User: The target is lambda gpK, a virus tail fibre assembly protein, and the binder is a 91-residue minibinder.

Target: MSYFYSKTTGGFYPEAMKSDYPDWPADAIPVKDSDYEQLFEGQAKGKIITANESGYPVLSDPPPPTQEQLLAAAEYKRSKLMAEATQTIDTLQDAVDLDMATDDEKQSLASWKKYRVLLSRVDCTKPTWPERPD

Starting design: GTITINVKVKNVEDDDVVKVEAKVLSDDGKVEVIIIKDPDYRIEGVKVTVDGKDTIYPVTFVDSPDGQVSIIQFTPPKDDVTVDITLKFAN

A model of the two together, with the target as the first chain:
Amino acid sequence: MSYFYSKTTGGFYPEAMKSDYPDWPADAIPVKDSDYEQLFEGQAKGKIITANESGYPVLSDPPPPTQEQLLAAAEYKRSKLMAEATQTIDTLQDAVDLDMATDDEKQSLASWKKYRVLLSRVDCTKPTWPERPD
Amino acid sequence: GTITINVKVKNVEDDDVVKVEAKVLSDDGKVEVIIIKDPDYRIEGVKVTVDGKDTIYPVTFVDSPDGQVSIIQFTPPKDDVTVDITLKFAN
């Protein structure tokens, strides 16, 4: 299937479906099939698709991640690790509370509690991740 | 003016393997989708389509250094969009 690209909308439009678009972009230009394939292969490898000065789509290097993006990623990672630690601690704590814990489980409980404390103190603007127990 | 963003993740055994958050950024109106995934999965493809049309919108995405977080951004049309994310188990 051949595609057209519009710099104005940023979209790729299938030529075969042109009659289905009451608002087909006036600036849409045809994209060579080989270029279309290379563009999306490049996007899958982390490149971005931008319009050149003629309005034709080309691959470019992505910008570096912003501090906001890195912060969001770190906060989400900390939240996931906190939840994992809590689930593990709850199980080990139950075994201790019921006098069913082995010596290894008691030691593991202490390690996971320390890990969770360290996780809670991670500065997500400059994250340094504590080593996961076991 | 509200845009609905539907995110669909494919090629995972369990929805719990992937956590997804999508929002519209207030500064420039871009859509941001944050994906937490097992680092053994890679993003094979991302397709943004307008609801009810076959138009494909390219995206940008950035991976965290540990491969667990992917941040996807694109400029939305003024219509509802679907974000189809295809993962592939790397090994």
């Amino acid at each position: 299937m051949s595609y057209f690209y519009s710099k104005t909308t940023g979209g790729f439009y299938p030529e075969a479906m042109k009659s289905d678009y009451p608002d087909w972009p006036a600036d849409a230009i045809p994209v060579k099939d080989s270029d279309y394939e290379q563009l999306f292969e490049g996007q899958a490898k982390g490149k971005i698709i931008t319009a050149n000065e003629s309005g034709y789509p080309v691959l470019s290097d992505p910008p570096p991640p912003t501090q906001e993006q890195l912060l969001a990623a770190a906060e989400y990672k900390r939240s996931k690790l906190m939840a994992e630690a809590t689930q593990t601690i709850d199980t080990l704590q139950d075994a201790v509370d019921l006098d069913m814990a082995t010596d290894d489980e008691k030691q593991s409980l202490a390690s996971w509690k320390k890990y969770r404390v360290l996780l809670s103190r991670v500065d997500c603007t400059k994250p340094t991740w504590p080593e996961r127990p076991d | 003016g509200t845009i609905t963003i539907n995110v669909k993740v494919k090629n995972v055994e369990d929805d719990d393997v992937v956590k997804v958050e999508a929002k519209v950024l207030s500064d420039d109106g871009k859509v941001e989708v944050i994906i937490i995934k097992d680092p053994d999965y890679r993003i094979e493809g991302v397709k943004v389509t307008v609801d009810g049309k076959d138009t494909i919108y390219p995206v940008t995405f950035v991976d965290s250094p540990d491969g667990q977080v992917s941040i996807i951004q694109f400029t939305p049309p003024k219509d509802d969009v679907t974000v189809d994310i295809t993962l592939k188990f790397a090994n």

How does it sit?

Expert: It covers two patches. The binder's loop from Asp54 to Val59 follows the target's Gly10 to Pro14, with a backbone hydrogen bond between binder Ile56 and target Phe12. The binder's strands rest against the target helix bearing Ala73, Tyr76, Lys77 and Lys80. All structures and binding outcomes here are computed estimates, and none has been measured.

User: The first step is I34V, Y57A and D66R. Ile34 touches the target's Tyr76, Tyr57 covers its Gly10 and Gly11, and Asp66 forms a salt bridge with its Lys77. What happens to predicted binding?

Expert: It likely goes down sharply, and no reliable pose emerges. Smaller side chains may leave gaps while arginine repels the target's lysine, but these effects can't be separated.

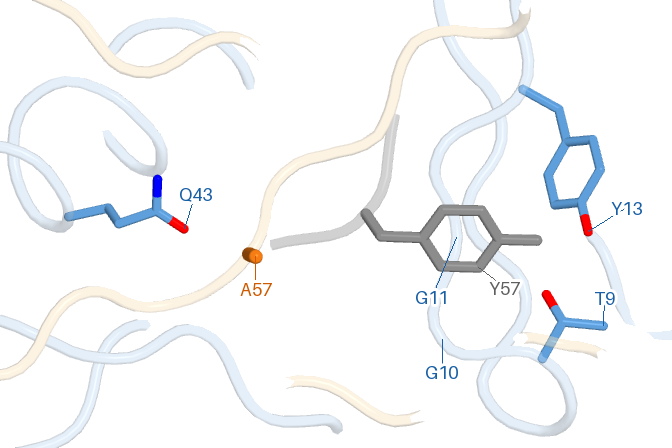
Y57A overlaid on the starting pose near target Gly10, Gly11 and Tyr13, with the old side chain gray, the new one orange and the target blue. The close-ups each come from a single predicted structure, whose polar contacts are dashed; some don't hold up in repeat predictions, and the text doesn't count them.

User: Next are V46S and D54I. Val46's backbone bonds to target Gln43, and Asp54 touches target Pro14. Is this a downgrade?

Expert: Yes, a predicted downgrade, with the binder's placement uncertain. Serine favors strands less than valine, and isoleucine removes a loop charge; either could matter.

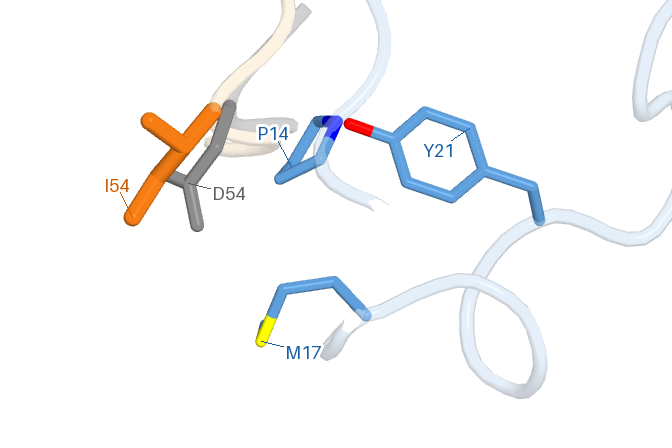
D54I beside target Pro14, Met17 and Tyr21.

User: What happens when the binder carries D54S and I56Y? Asp54 meets target Pro14, and Ile56's side chain meets target Tyr3 and Phe40.

Expert: Predicted binding deteriorates greatly. Without a dependable pose, it is unclear which swap hurts. The starting design remains the current lead.

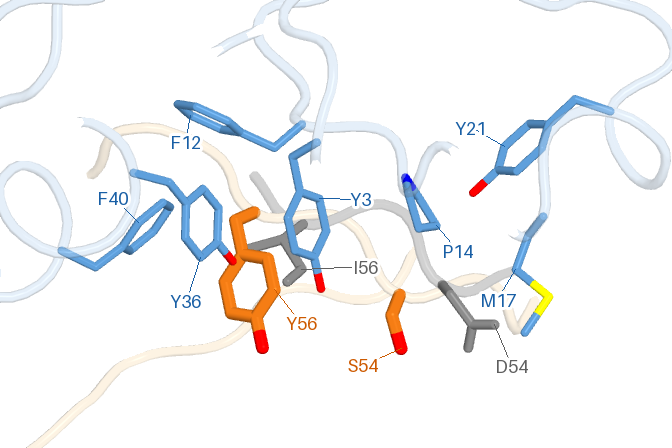
I56Y and D54S overlaid on the starting pose near target Tyr3, Pro14 and Phe40.

User: Determine whether binding rises after D54M and T55M. Beside the Asp54 contact with target Pro14, Thr55 touches target Gly11 and Tyr13 and hydrogen-bonds to target Tyr21.

Expert: No, it is predicted to fall, and the pose is unresolved. Methionine lacks threonine's hydroxyl, which may cost a bond to target Tyr21.

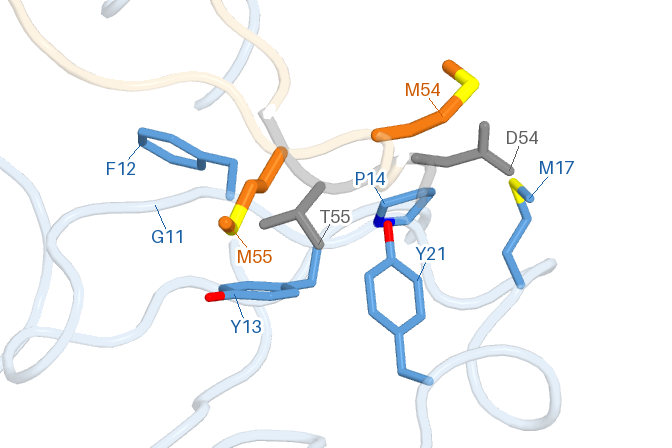
T55M and D54M near target Gly11, Tyr13, Pro14 and Tyr21.

User: What happens to binding with I36E and I56W? Ile36 lies against target Tyr76 and Lys80, and Ile56 against target Tyr3 and Phe40.

Expert: It likely stays put in the prediction, so neither swap is kept. Glu36 adds a salt bridge to target Lys80, and Trp56 hydrogen-bonds to target Tyr36, while binder Val59 loses side-chain contact with target Gln43. Gains and losses may cancel. Since tryptophan fits here, bulk alone is a poor explanation for the I56Y variant's result.

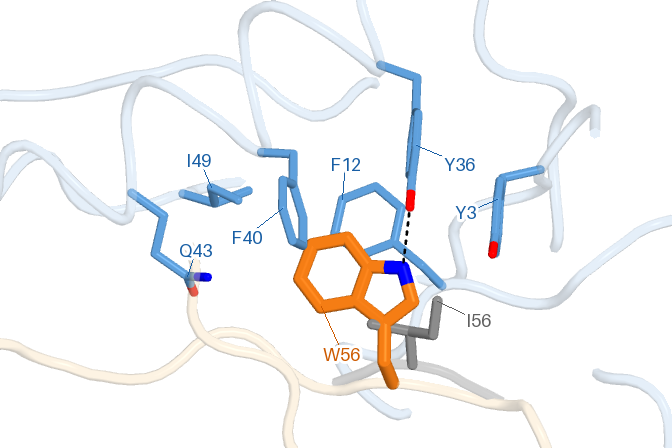
I56W among target Tyr3, Phe12, Tyr36 and Phe40.

User: Lys53 grazes target Tyr21, and Tyr57 covers target Gly10 and Gly11. Should K53R with Y57H be considered a downgrade?

Expert: Yes, a computed downgrade, with no trustworthy pose. Glycines leave backbone exposed, and histidine may cover it less well than tyrosine's larger ring.

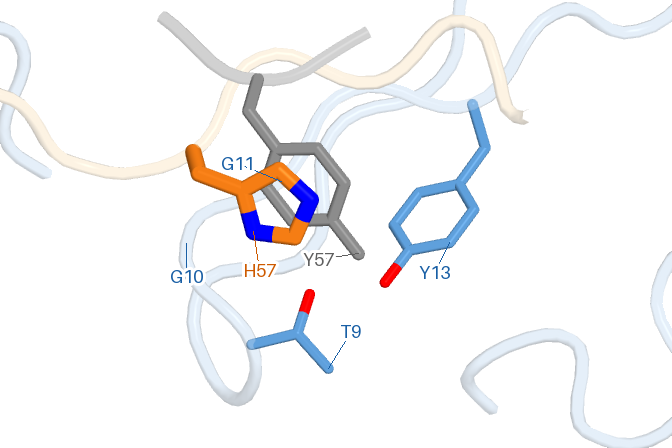
Y57H near target Thr9, Gly10, Gly11 and Tyr13.

User: What happens when the binder carries E21D and I34L? Glu21 has no steady contact, and Ile34 touches target Tyr76.

Expert: Predicted binding improves, making this the current lead. Asp21 forms a salt bridge with target Lys80, Leu34 reaches target Ala72 as well as Tyr76, and the binder's backbone at 21 to 23 bonds to that tyrosine. Together the swaps seem to seat the strands better on the helix.

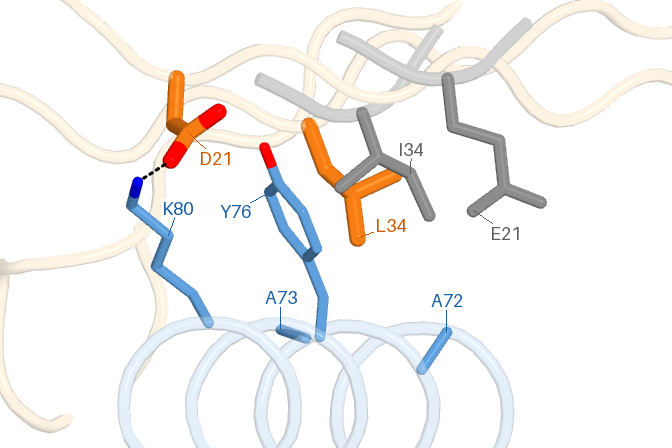
I34L and E21D facing target Ala72, Tyr76 and Lys80.

User: Determine whether binding rises after K19S and I56V. Lys19 now has no lasting contact, and Ile56 touches target Tyr3 and Phe40.

Expert: Yes, it rises in the model, and both swaps join the current lead. Ser19 makes no steady contact either. Val56 gives up target Tyr3 but keeps Phe40 and the Phe12 backbone bond, while binder Tyr57 gains a hydrogen bond to target Tyr13. Removing a positive charge near the target's lysines might also help.

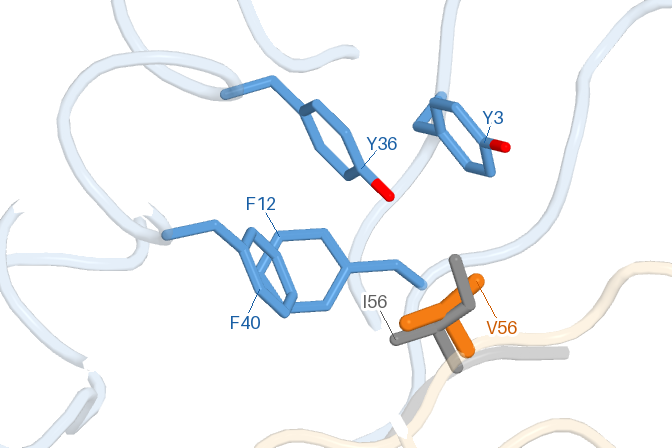
I56V near target Tyr3, Phe12 and Phe40.

User: What happens to binding with D54V and I71W? Asp54 touches target Pro14, and Ile71 touches target Gln69 and Ala73.

Expert: It is predicted to go down steeply. Trp71 adds contact with target Ala72, but Val54 only brushes the target. Hydrogen bonds vanish from binder Thr55's backbone, Tyr57 and Gln73, suggesting both patches are disturbed.

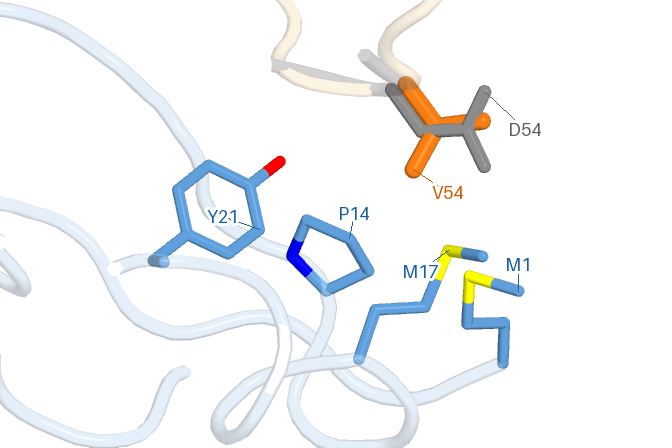
D54V near target Pro14, Met17 and Tyr21.

User: Leu34 touches target Ala72 and Tyr76, and Tyr57 covers the target's glycines and bonds to its Tyr13. Is L34N with Y57E a downgrade?

Expert: Yes, a large predicted one, with no convincing placement. Both swaps put polar groups where hydrophobic surface made contact, which probably makes burial costly.

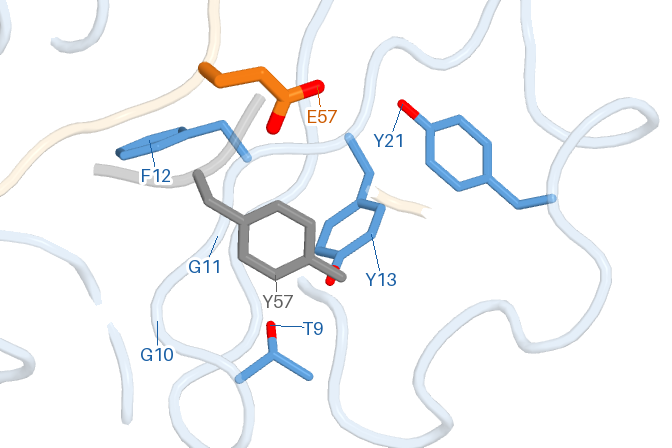
Y57E near target Gly10, Gly11 and Tyr13.

User: What happens when the binder carries V17G, D21E and V56I? Val17 has no steady contact, Asp21 engages target Tyr76 and Lys80, and Val56 meets target Phe12 and Phe40.

Expert: Modelled binding stays level, so the current lead stands. Glu21 keeps target Tyr76 but lacks the salt bridge, Ile56 regains target Tyr3, and Gly17 stays clear. With two earlier swaps undone at little cost, Leu34 and Ser19 may matter more, though neither is isolated.

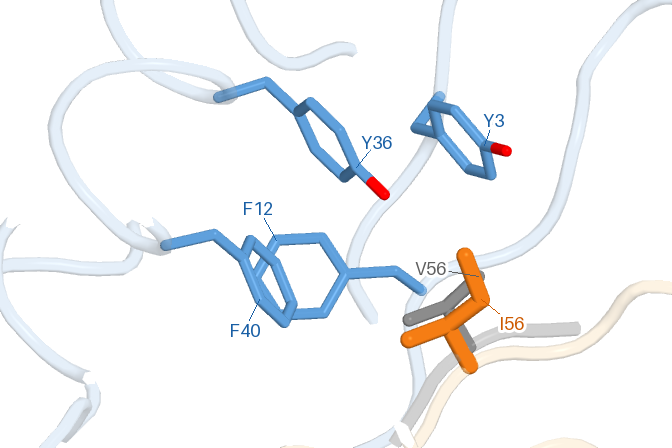
V56I near target Tyr3, Phe12 and Phe40.

User: Determine whether binding rises after K8D, Y57L and V59Q. Lys8 has no steady contact, Tyr57 meets the target's glycines and Tyr13, and Val59 touches and backbone-bonds to target Gln43.

Expert: No, it is predicted to fall a long way, leaving the pose uncertain. Leucine is hydrophobic but not flat, so ring shape may count at 57, although the other swaps could be responsible.

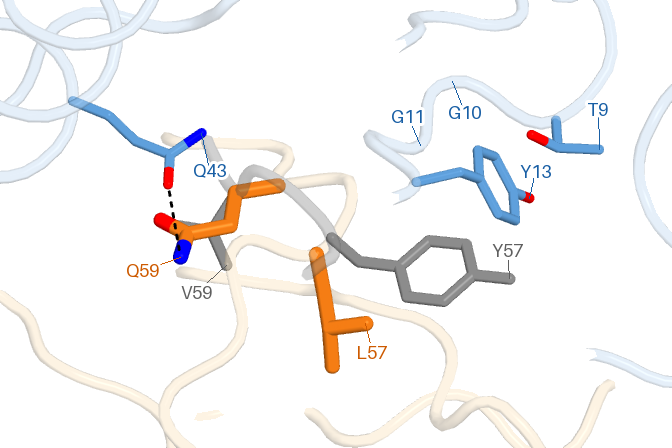
Y57L and V59Q near target Gly10, Gly11, Tyr13 and Gln43.

User: What happens to binding with K23L and V62Y? Lys23 has no lasting contact, and Val62 rests on target Pro65.

Expert: It likely goes down heavily, with no reliable pose predicted. Tyrosine may be too large for the space beside that proline.

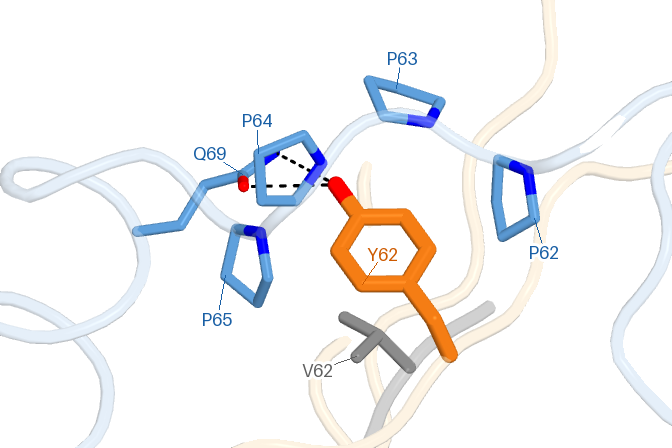
V62Y beside the target's Pro62 to Pro65 and Gln69.

User: Is K23V with V69F a downgrade? Lys23 lacks a steady partner, and Val69 sits on target Ala73.

Expert: Yes, a major predicted downgrade. Val23 reaches target Tyr76 and Phe69 adds target Leu70, but binder Asp21 loses its backbone bond to Tyr76, Ile36 leaves target Lys80, and Asp54 leaves target Pro14. The ring may prop the surfaces apart.

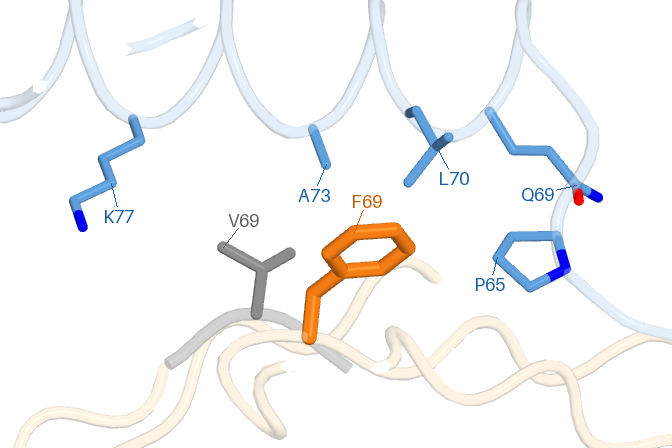
V69F near target Leu70, Ala73 and Lys77.

User: What happens when the binder carries P65V and V69I? The binder's Pro65 skims target Leu70, and Val69 touches target Ala73.

Expert: Predicted binding deteriorates. Ile69 adds target Lys77, but Val65 makes no steady contact, and binder Asp21's backbone and Tyr57 lose hydrogen bonds. Position 69 may be tight, or the loop may need proline's stiffness.

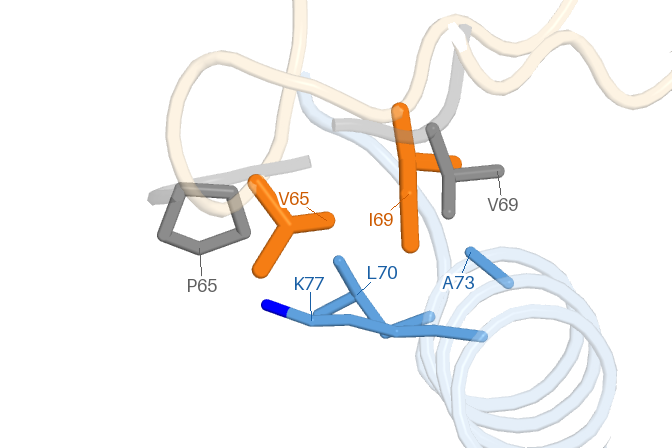
V69I and P65V near target Leu70, Ala73 and Lys77.

User: Determine whether binding rises after I36L, T60V and Q68D. Ile36 touches target Tyr76 and Lys80, Thr60 touches target Ile48, and Gln68 hydrogen-bonds to target Lys77.

Expert: Yes, it is predicted to rise greatly, giving a new current lead. Leu36 also reaches target Lys77, Asp68 forms a salt bridge with that lysine, and Val60 offers target Ile48 a fully hydrophobic partner. Binder Ser19, Asp21 and Leu34 gain hydrogen bonds to target Tyr76, while Val46 and Tyr57 lose their bonds to target Gln43 and Tyr13. Better matching of charge and shape is plausible, but the swaps share the credit.

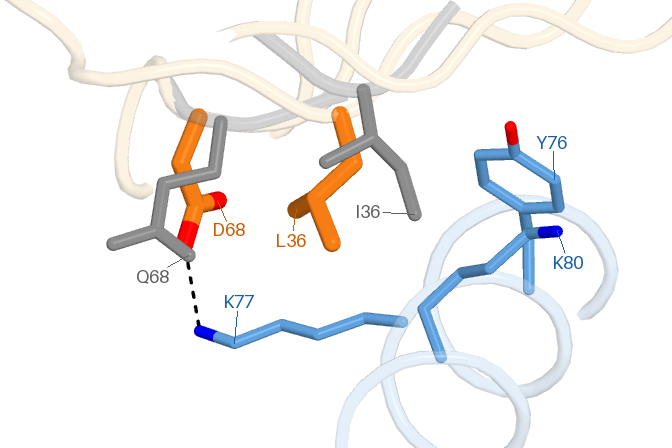
I36L and Q68D facing target Tyr76, Lys77 and Lys80.

User: Which design is best overall?

Expert: That last one, which carries K19S, E21D, I34L, I36L, I56V, T60V and Q68D. It is predicted to bind far better than the start, with a confidently modelled interface.

Final design: GTITINVKVKNVEDDDVVSVDAKVLSDDGKVEVLILKDPDYRIEGVKVTVDGKDTVYPVVFVDSPDGDVSIIQFTPPKDDVTVDITLKFAN

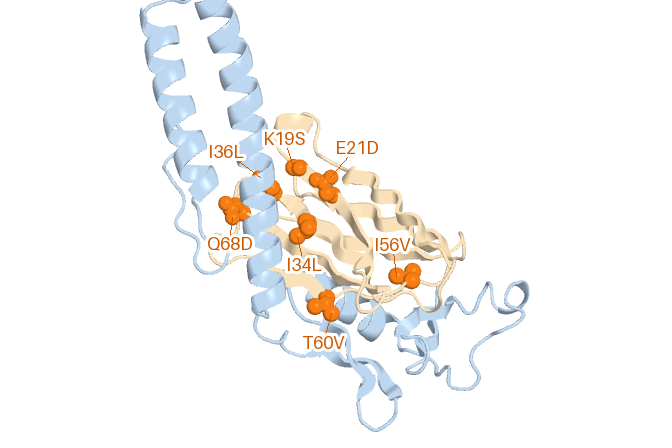
The final complex, with the target pale blue, the binder pale orange and the changed side chains as orange spheres.

User: What does this target want from a binder?

Expert: On the helix, the predictions favor leucines at binder positions 34 and 36 against target Tyr76, with Ser19 and Asp21 hydrogen-bonding to that tyrosine. They favor acidic partners for the target's lysines: Asp66 and Asp68 for Lys77, and Asp21 for Lys80, though glutamate at 21 seems tolerated.

At the other patch, they favor keeping binder Asp54, Thr55 and Tyr57, a hydrophobic residue at 56 whose backbone pairs with target Phe12, and valine at 60 against target Ile48.

They disfavor replacing binder Asp54 or Tyr57, putting asparagine at 34 or arginine at 66, and enlarging the aliphatic residues at 62, 69 and 71, even where that adds contacts. Every swap comes with others, so these preferences remain inferences.